# Mutating a minibinder against an actinomycete AMP-binding enzyme

The target was an AMP-binding enzyme from Actinomycetes.

Target sequence: MSRFTTEMFANAAASPRGIATGDPHAPLFQTWGEIHAVARQIAGGLAEVGVEPGHAVGVLAGMPVDIAPLVQGVWIRGASITMLHQPTPRTDLIQWAEDTLRVVRMINADVVVVGEPFEPAVDVLRQHGIRVALISELRKGPSIAPSRWASRTWRCSS

Starting binder sequence: GDVFYRVQAGFYDNAEFRWIEVDADQDDVDDDGDYSFTVRFDSDDFRIGDYYNLFLFIFPEDDENDFDLAIFQVRPEDGDNDLEVIIP

Here is the predicted structure of the unmutated complex.
Amino acid sequence: MSRFTTEMFANAAASPRGIATGDPHAPLFQTWGEIHAVARQIAGGLAEVGVEPGHAVGVLAGMPVDIAPLVQGVWIRGASITMLHQPTPRTDLIQWAEDTLRVVRMINADVVVVGEPFEPAVDVLRQHGIRVALISELRKGPSIAPSRWASRTWRCSS
Amino acid sequence: GDVFYRVQAGFYDNAEFRWIEVDADQDDVDDDGDYSFTVRFDSDDFRIGDYYNLFLFIFPEDDENDFDLAIFQVRPEDGDNDLEVIIP
């Protein structure tokens, strides 16, 4: 782990800053250290489903409480992350799945991580040959330390 | 004393990958100690019934390098033109 990556994680763990999610009138607040702890478990879950450093992960999730630790978890595993187009109530799901498969192939994604409210899309994604992991299950993974690939993803902030 | 914040805000459209920048300001501080922010937008700029992610970047007035993030899933309704966000 690079010196810069180590300093960033240490600063995040000590900082009172963080992220508010949920209900704007009564949000859940989590420090960046709390988010990082969840993210280490997600990284472990990603490892268990076969995501390796250098792999690509597509994401179909709408809840910020899920997305924040997921982004860090993918980076801790040393993978890349791509947010996929979300279907709307007016979207033709068959056409959307075909378009999504093209994106998955273009980015060479090893897995698509799905979270609320897009669980109904899991079956159609799998029918198109896309490997899917649920964020609700990834959250239960074994905690792992950041990989050496994580240093690449942090350089944008220094 | 009271802490004053500068806020930058916008809605992200995950279906079309576009940012919709909006105005947001800290509300007047009262004696309750909570901080609140009013986000102002025009519902005509949105697909009504669709979900967007509202981002707020909340900077203490005296430190632009340190901020809180607030992200909420929001579904604008016809006629909506503001939203209050309360940070405890």
């Amino acid at each position: 782990m690079s010196r810069f990556t180590t300093e960033m994680f240490a600063n995040a763990a000590a900082s009172p800053r963080g992220i508010a999610t949920g209900d704007p009138h009564a949000p859940l607040f989590q420090t960046w250290g709390e988010i990082h702890a969840v993210a280490r478990q997600i990284a472990g879950g990603l490892a268990e489903v076969g995501v390796e450093p250098g792999h690509a992960v597509g994401v179909l999730a709408g809840m910020p409480v899920d997305i924040a630790p997921l982004v860090q978890g993918v980076w801790i595993r040393g993978a890349s992350i791509t947010m996929l187009h979300q279907p709307t109530p007016r979207t033709d799901l068959i056409q959307w799945a075909e378009d999504t498969l093209r994106v998955v192939r273009m980015i060479n994604a090893d897995v698509v991580v799905v979270g609320e409210p897009f669980e109904p899309a899991v079956d159609v994604l799998r029918q198109h040959g896309i490997r899917v992991a649920l964020i609700s299950e990834l959250r239960k993974g074994p905690s792992i330390a950041p990989s050496r690939w994580a240093s690449r993803t942090w350089r944008c902030s220094s | 004393g009271d802490v004053f914040y500068r806020v930058q805000a916008g809605f992200y459209d995950n279906a079309e990958f576009r940012w919709i920048e909006v105005d947001a300001d800290q509300d007047d501080v009262d004696d309750d100690g909570d901080y609140s922010f009013t986000v102002r937008f025009d519902s005509d700029d949105f697909r009504i019934g669709d979900y967007y992610n509202l981002f707020l970047f909340i900077f203490p007035e005296d430190d632009e390098n340190d901020f809180d993030l607030a992200i909420f899933q929001v579904r604008p309704e016809d006629g909506d033109n503001d939203l209050e966000v309360i940070i405890p």

Every complex described here was modeled, so the structures and binding outcomes are predictions rather than measurements.

## N14F/I48L

The binder mutations N14F/I48L were expected to leave affinity about the same. Loop residue N14 had only grazed target H85, whereas F14 packed against target M83 and Q86 and formed a backbone hydrogen bond with Q86. Position 48 made no steady contact as either residue. Binder Q73 lost its hydrogen bond to the backbone of target G62, possibly offsetting the gains. The starting design remained the parent sequence.

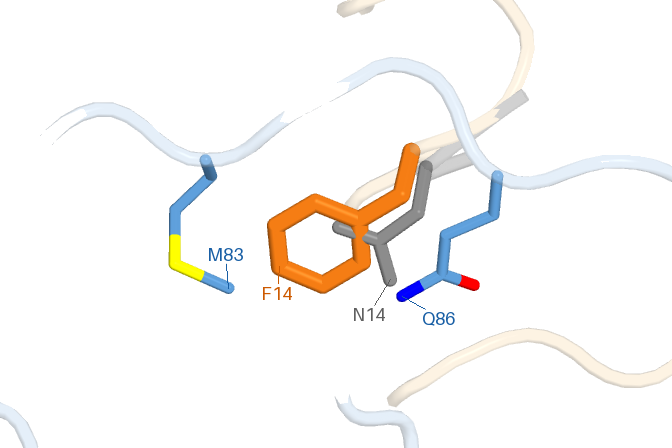
N14F near target M83 and Q86, with the old side chain in gray, the new one in orange and target residues in blue. Throughout, dashed lines are the polar contacts of just the one model drawn; some don't hold up in repeat predictions, and the text doesn't count them.

## F17Q/R47Y

F17Q/R47Y was expected to reduce affinity. Neither binder residue had touched the target steadily. Now Q17, in strand 2, packed on and hydrogen-bonded to target H85, while loop residue Y47 rested on target R90. Adding contacts was not enough, and the mutant was set aside.

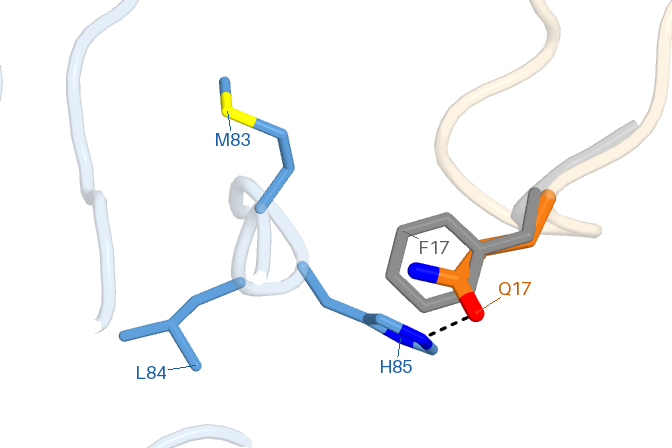
F17Q beside target M83, L84 and H85.

## D68G/I87Y

A large reduction in affinity was expected for D68G/I87Y, which could not be placed reliably on the target. Binder D68, in strand 5, had packed against target R17 and F29, formed a salt bridge with R17 and hydrogen-bonded to the G18 backbone. Binder I87, in strand 6, had only brushed target A20. Glycine removes the charged side chain and tends to destabilize strands, making it a plausible cause, although the tyrosine may have contributed.

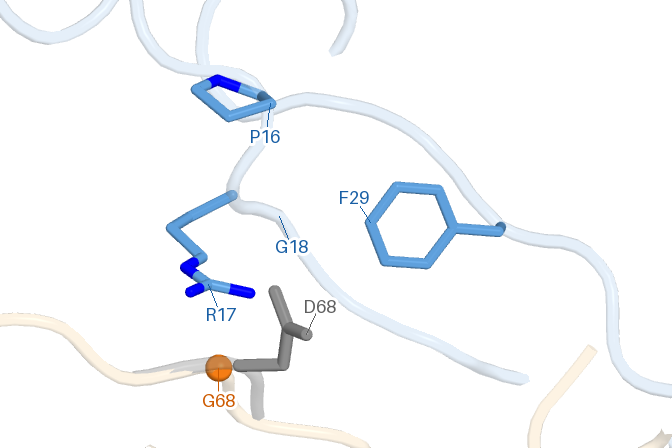
D68G, laid onto the parent's pose, with target P16, R17, G18 and F29.

## F17Q

On its own, F17Q was expected to reduce affinity sharply, and it gave no dependable binding arrangement. Binder F17 had no steady target contact to lose, so the contacts did not explain this. Replacing a hydrophobic strand residue with a polar one may have disturbed the binder's own packing.

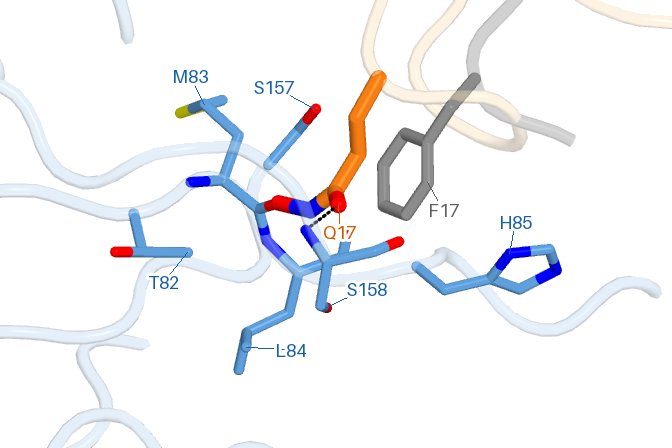
F17Q near target T82, M83, L84, H85, S157 and S158.

## Y12F/R47Y

Little change in affinity was expected from Y12F/R47Y. In binder strand 1, Y12 had lacked steady contact, while F12, the same ring without its hydroxyl, packed against target M83 and W154. Binder position 47 had no lasting contact before or after. The new hydrophobic packing brought no clear net benefit, and the parent sequence was kept.

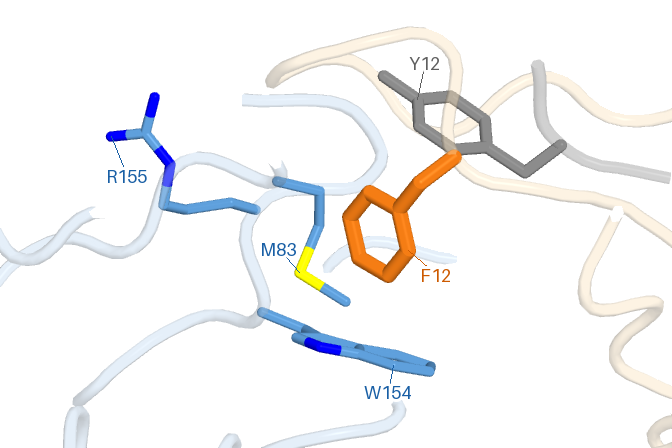
Y12F with target M83, W154 and R155, the old binder laid onto the new pose.

## N65F

N65F was expected to lower affinity. Binder loop residue N65 had made no steady contact, and F65 merely skimmed target E7 and N11. A large nonpolar ring beside these polar residues probably gained little burial in exchange for the loss of a residue well suited to loops. The mutation was dropped.

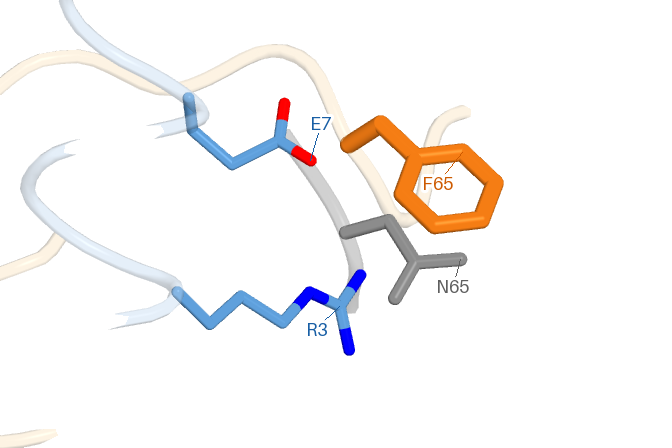
N65F near target R3 and E7.

## F72R

With F72R, affinity was expected to fall steeply, and no reliable pose emerged. Binder F72, in strand 5, had lain across target A20, T21, G22, P24 and P27. These small residues and prolines offer a surface suited to a flat aromatic ring. A flexible, charged arginine probably could not replace that packing, so F72 stayed.

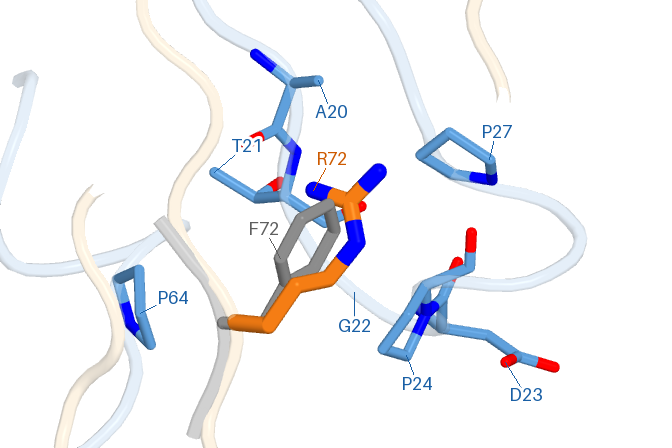
F72R, laid onto the parent's pose, with target A20, T21, G22, D23, P24, P27 and P64.

## D50N

D50N was expected to reduce affinity greatly. Binder loop residue D50 had no steady target contact, and N50 came only into fleeting contact with target R90. The pose shifted, and binder Q73 lost its hydrogen bond to target G62. Removing a negative charge near an arginine might have weakened a longer-range attraction, but the contacts alone did not account for so large an effect.

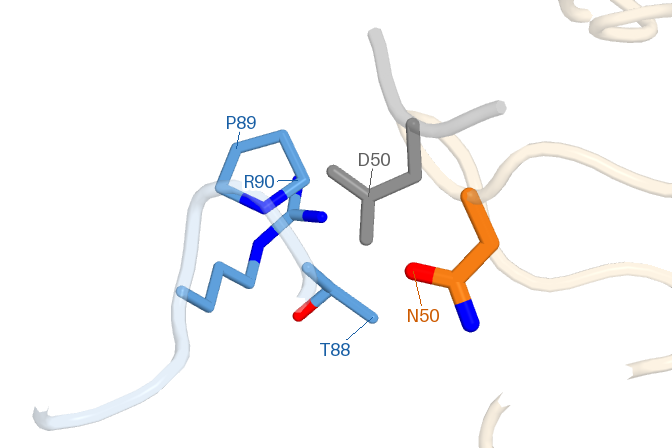
D50N near target T88, P89 and R90.

## N53H

N53H was expected to enhance affinity. In binder strand 4, N53 had scarcely reached target G62 and P64. H53 hydrogen-bonded to the G62 backbone and packed against target G62, P64 and I67. Histidine's ring probably filled this site better while still offering a polar group to the backbone.

Elsewhere, binder Y12 gained packing on target I81, binder F57 gained packing on target W154, and binder E64 formed a salt bridge with target R3. This mutant became the parent sequence.

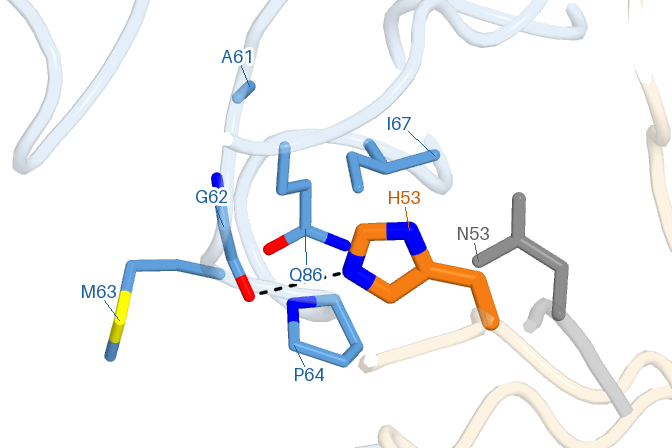
N53H with target A61, G62, M63, P64, I67 and Q86, the old binder laid onto the new pose.

## Y12K/D68T

Relative to the new parent, Y12K/D68T was expected to reduce affinity. Binder Y12 had packed on target I81, T82 and M83 and hydrogen-bonded to W154, whereas K12 held no steady contact. Binder T68 only grazed target R17, G18 and F29, losing the aspartate's salt bridge and hydrogen bond. The pose moved, and binder H53 left target I67. Either mutation could have been responsible, and neither was kept.

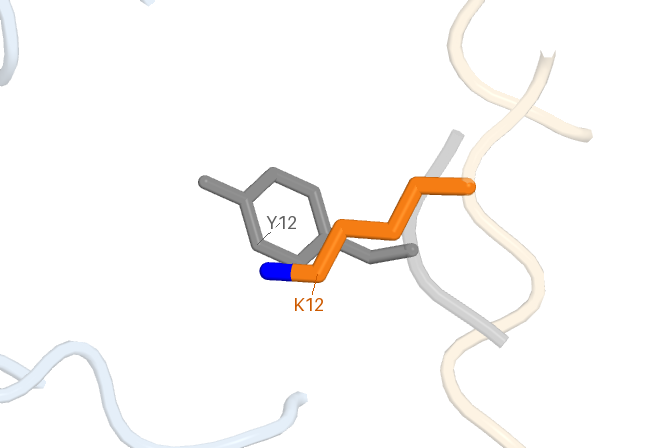
Y12K, the old binder laid onto the new pose, with no target residue close enough to draw.

## Y5Q/P88F

Reduced affinity was also expected for Y5Q/P88F. Binder Y5 had lightly touched target R17, and Q5 lost even that. The binder's terminal P88 had packed on target F29, but the bulkier F88 only brushed target P27. In the shifted pose, binder Y12 left target I81 and M83, and binder R47 came near target R90, a potentially repulsive pairing. The two mutations' effects could not be separated, and the parent stood.

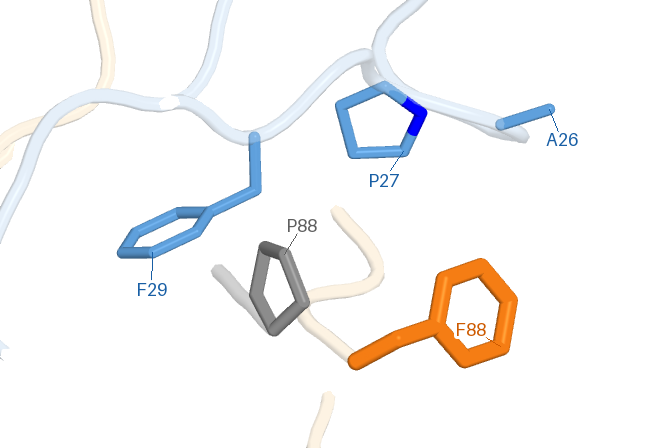
P88F near target A26, P27 and F29.

## F57M/A70K

F57M/A70K was expected to reduce affinity severely and yielded no trustworthy complex. Binder F57, in strand 4, had packed against target F4 and W154, aromatic partners that a flexible methionine might fit less well. Binder A70 barely met target A20, but its neighbors L69 and I71 had paired with the target's backbone in the starting complex. A long, charged lysine might have disturbed that pairing. Neither explanation was tested alone.

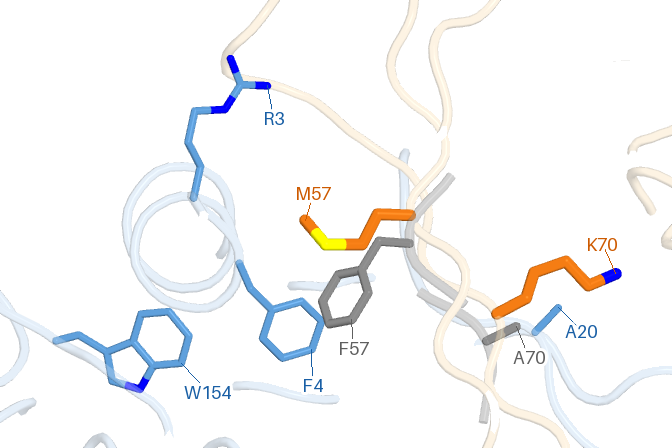
F57M/A70K with target R3, F4, A20 and W154.

## N14F

On the N53H parent, N14F was expected to make little difference to affinity. Binder N14 had just touched target V103, while F14 again packed on target M83 and Q86 and bonded to the Q86 backbone. As the pose shifted, binder F17 gained packing on target L84 and H85. However, binder Y12 lost target I81 and M83, and binder D50 lost a hydrogen bond to target H85. The mutant apparently traded one set of contacts for another and was not adopted.

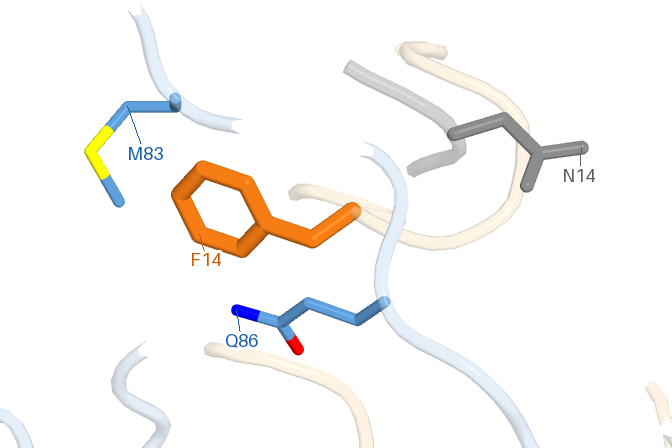
N14F with target M83 and Q86, the old binder laid onto the new pose.

## F17Q

Applied to the N53H parent, F17Q was again expected to reduce affinity. Here binder F17 had packed on target W154. Q17 instead packed on target H85 and hydrogen-bonded to H85, S157 and the M83 backbone. The pose shifted, giving binder D50 a salt bridge with target R90 but pulling binder Y12 off target I81 and M83. Polar groups must shed water to form hydrogen bonds, so the new bonds may not have repaid the lost hydrophobic packing. F17 was retained.

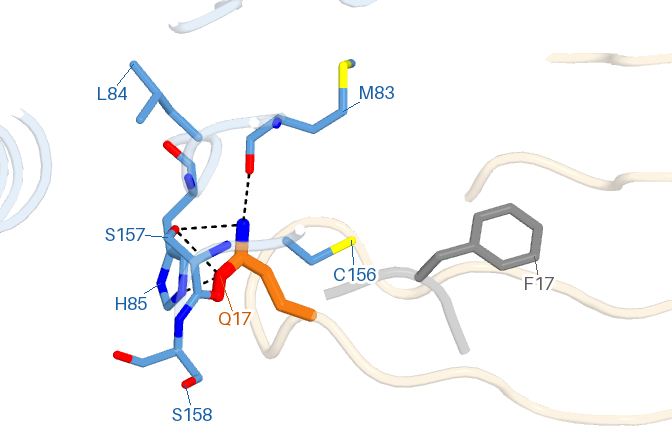
F17Q with target M83, L84, H85, C156, S157 and S158, the old binder laid onto the new pose.

## F17V/R47K

F17V/R47K was expected to enhance affinity. Where binder F17 had packed on target W154, V17 settled against V103, M106 and I107 of a target helix. Valine is compact, favors strands and suits such a nonpolar patch. Binder position 47 made no steady contact as arginine or lysine, which pointed toward valine as the cause, although no mutant isolated it.

Binder H53 exchanged its hydrogen bond to target G62 for one to target Q86, and the backbone of binder Y51 also bonded to Q86. Both mutations were kept.

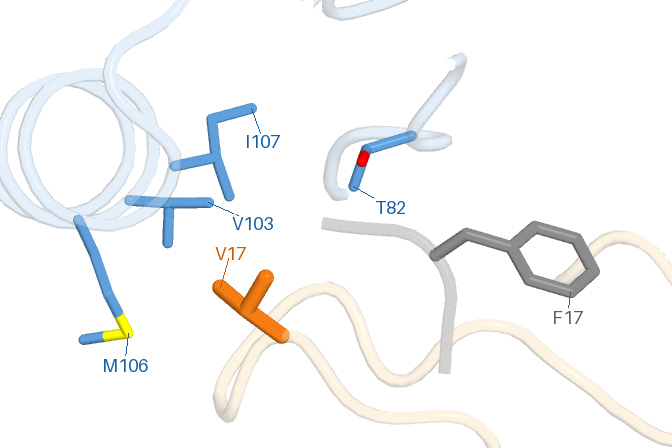
F17V with target T82, V103, M106 and I107, the old binder laid onto the new pose.

## The resulting design

The best design carried F17V/R47K/N53H. Its interface was modeled with confidence, and it was expected to bind more tightly than the starting design.

Final binder sequence: GDVFYRVQAGFYDNAEVRWIEVDADQDDVDDDGDYSFTVRFDSDDFKIGDYYHLFLFIFPEDDENDFDLAIFQVRPEDGDNDLEVIIP

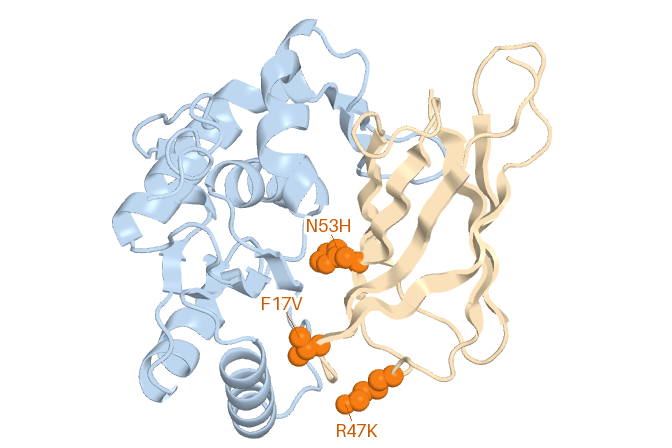
The whole final complex, with the target in pale blue, the binder in pale orange and side chains that differ from the start as orange spheres.

## What the predictions favored

The predictions favored a binder strand paired with the target's, with binder L69 and I71 bonding to the backbone at target G18 and A20 and packing hydrophobic side chains on target I19, W32 and P64. Around this core, they favored an aromatic ring at binder position 72 over target A20 to P27, and aspartates at binder positions 66 and 68 beside target R17. Binder F67 covered target F4 and M8, and binder I86 bonded to the backbone of target P24.

Histidine at binder position 53 gave the clearest single gain, combining packing with hydrogen bonding. A small hydrophobic residue at binder position 17 appeared to suit target V103, M106 and I107. The preferred designs also kept an aromatic residue at binder position 12 against target M83, and binder D50 bonded to target H85.

The binder changes to avoid were glutamine at 17, phenylalanine at 65, asparagine at 50 and arginine at 72. Replacing D68 or F57 also fared poorly, though only paired mutations tested this. Extra contacts around target M83 to Q86 did not by themselves raise predicted affinity, particularly when they displaced existing packing.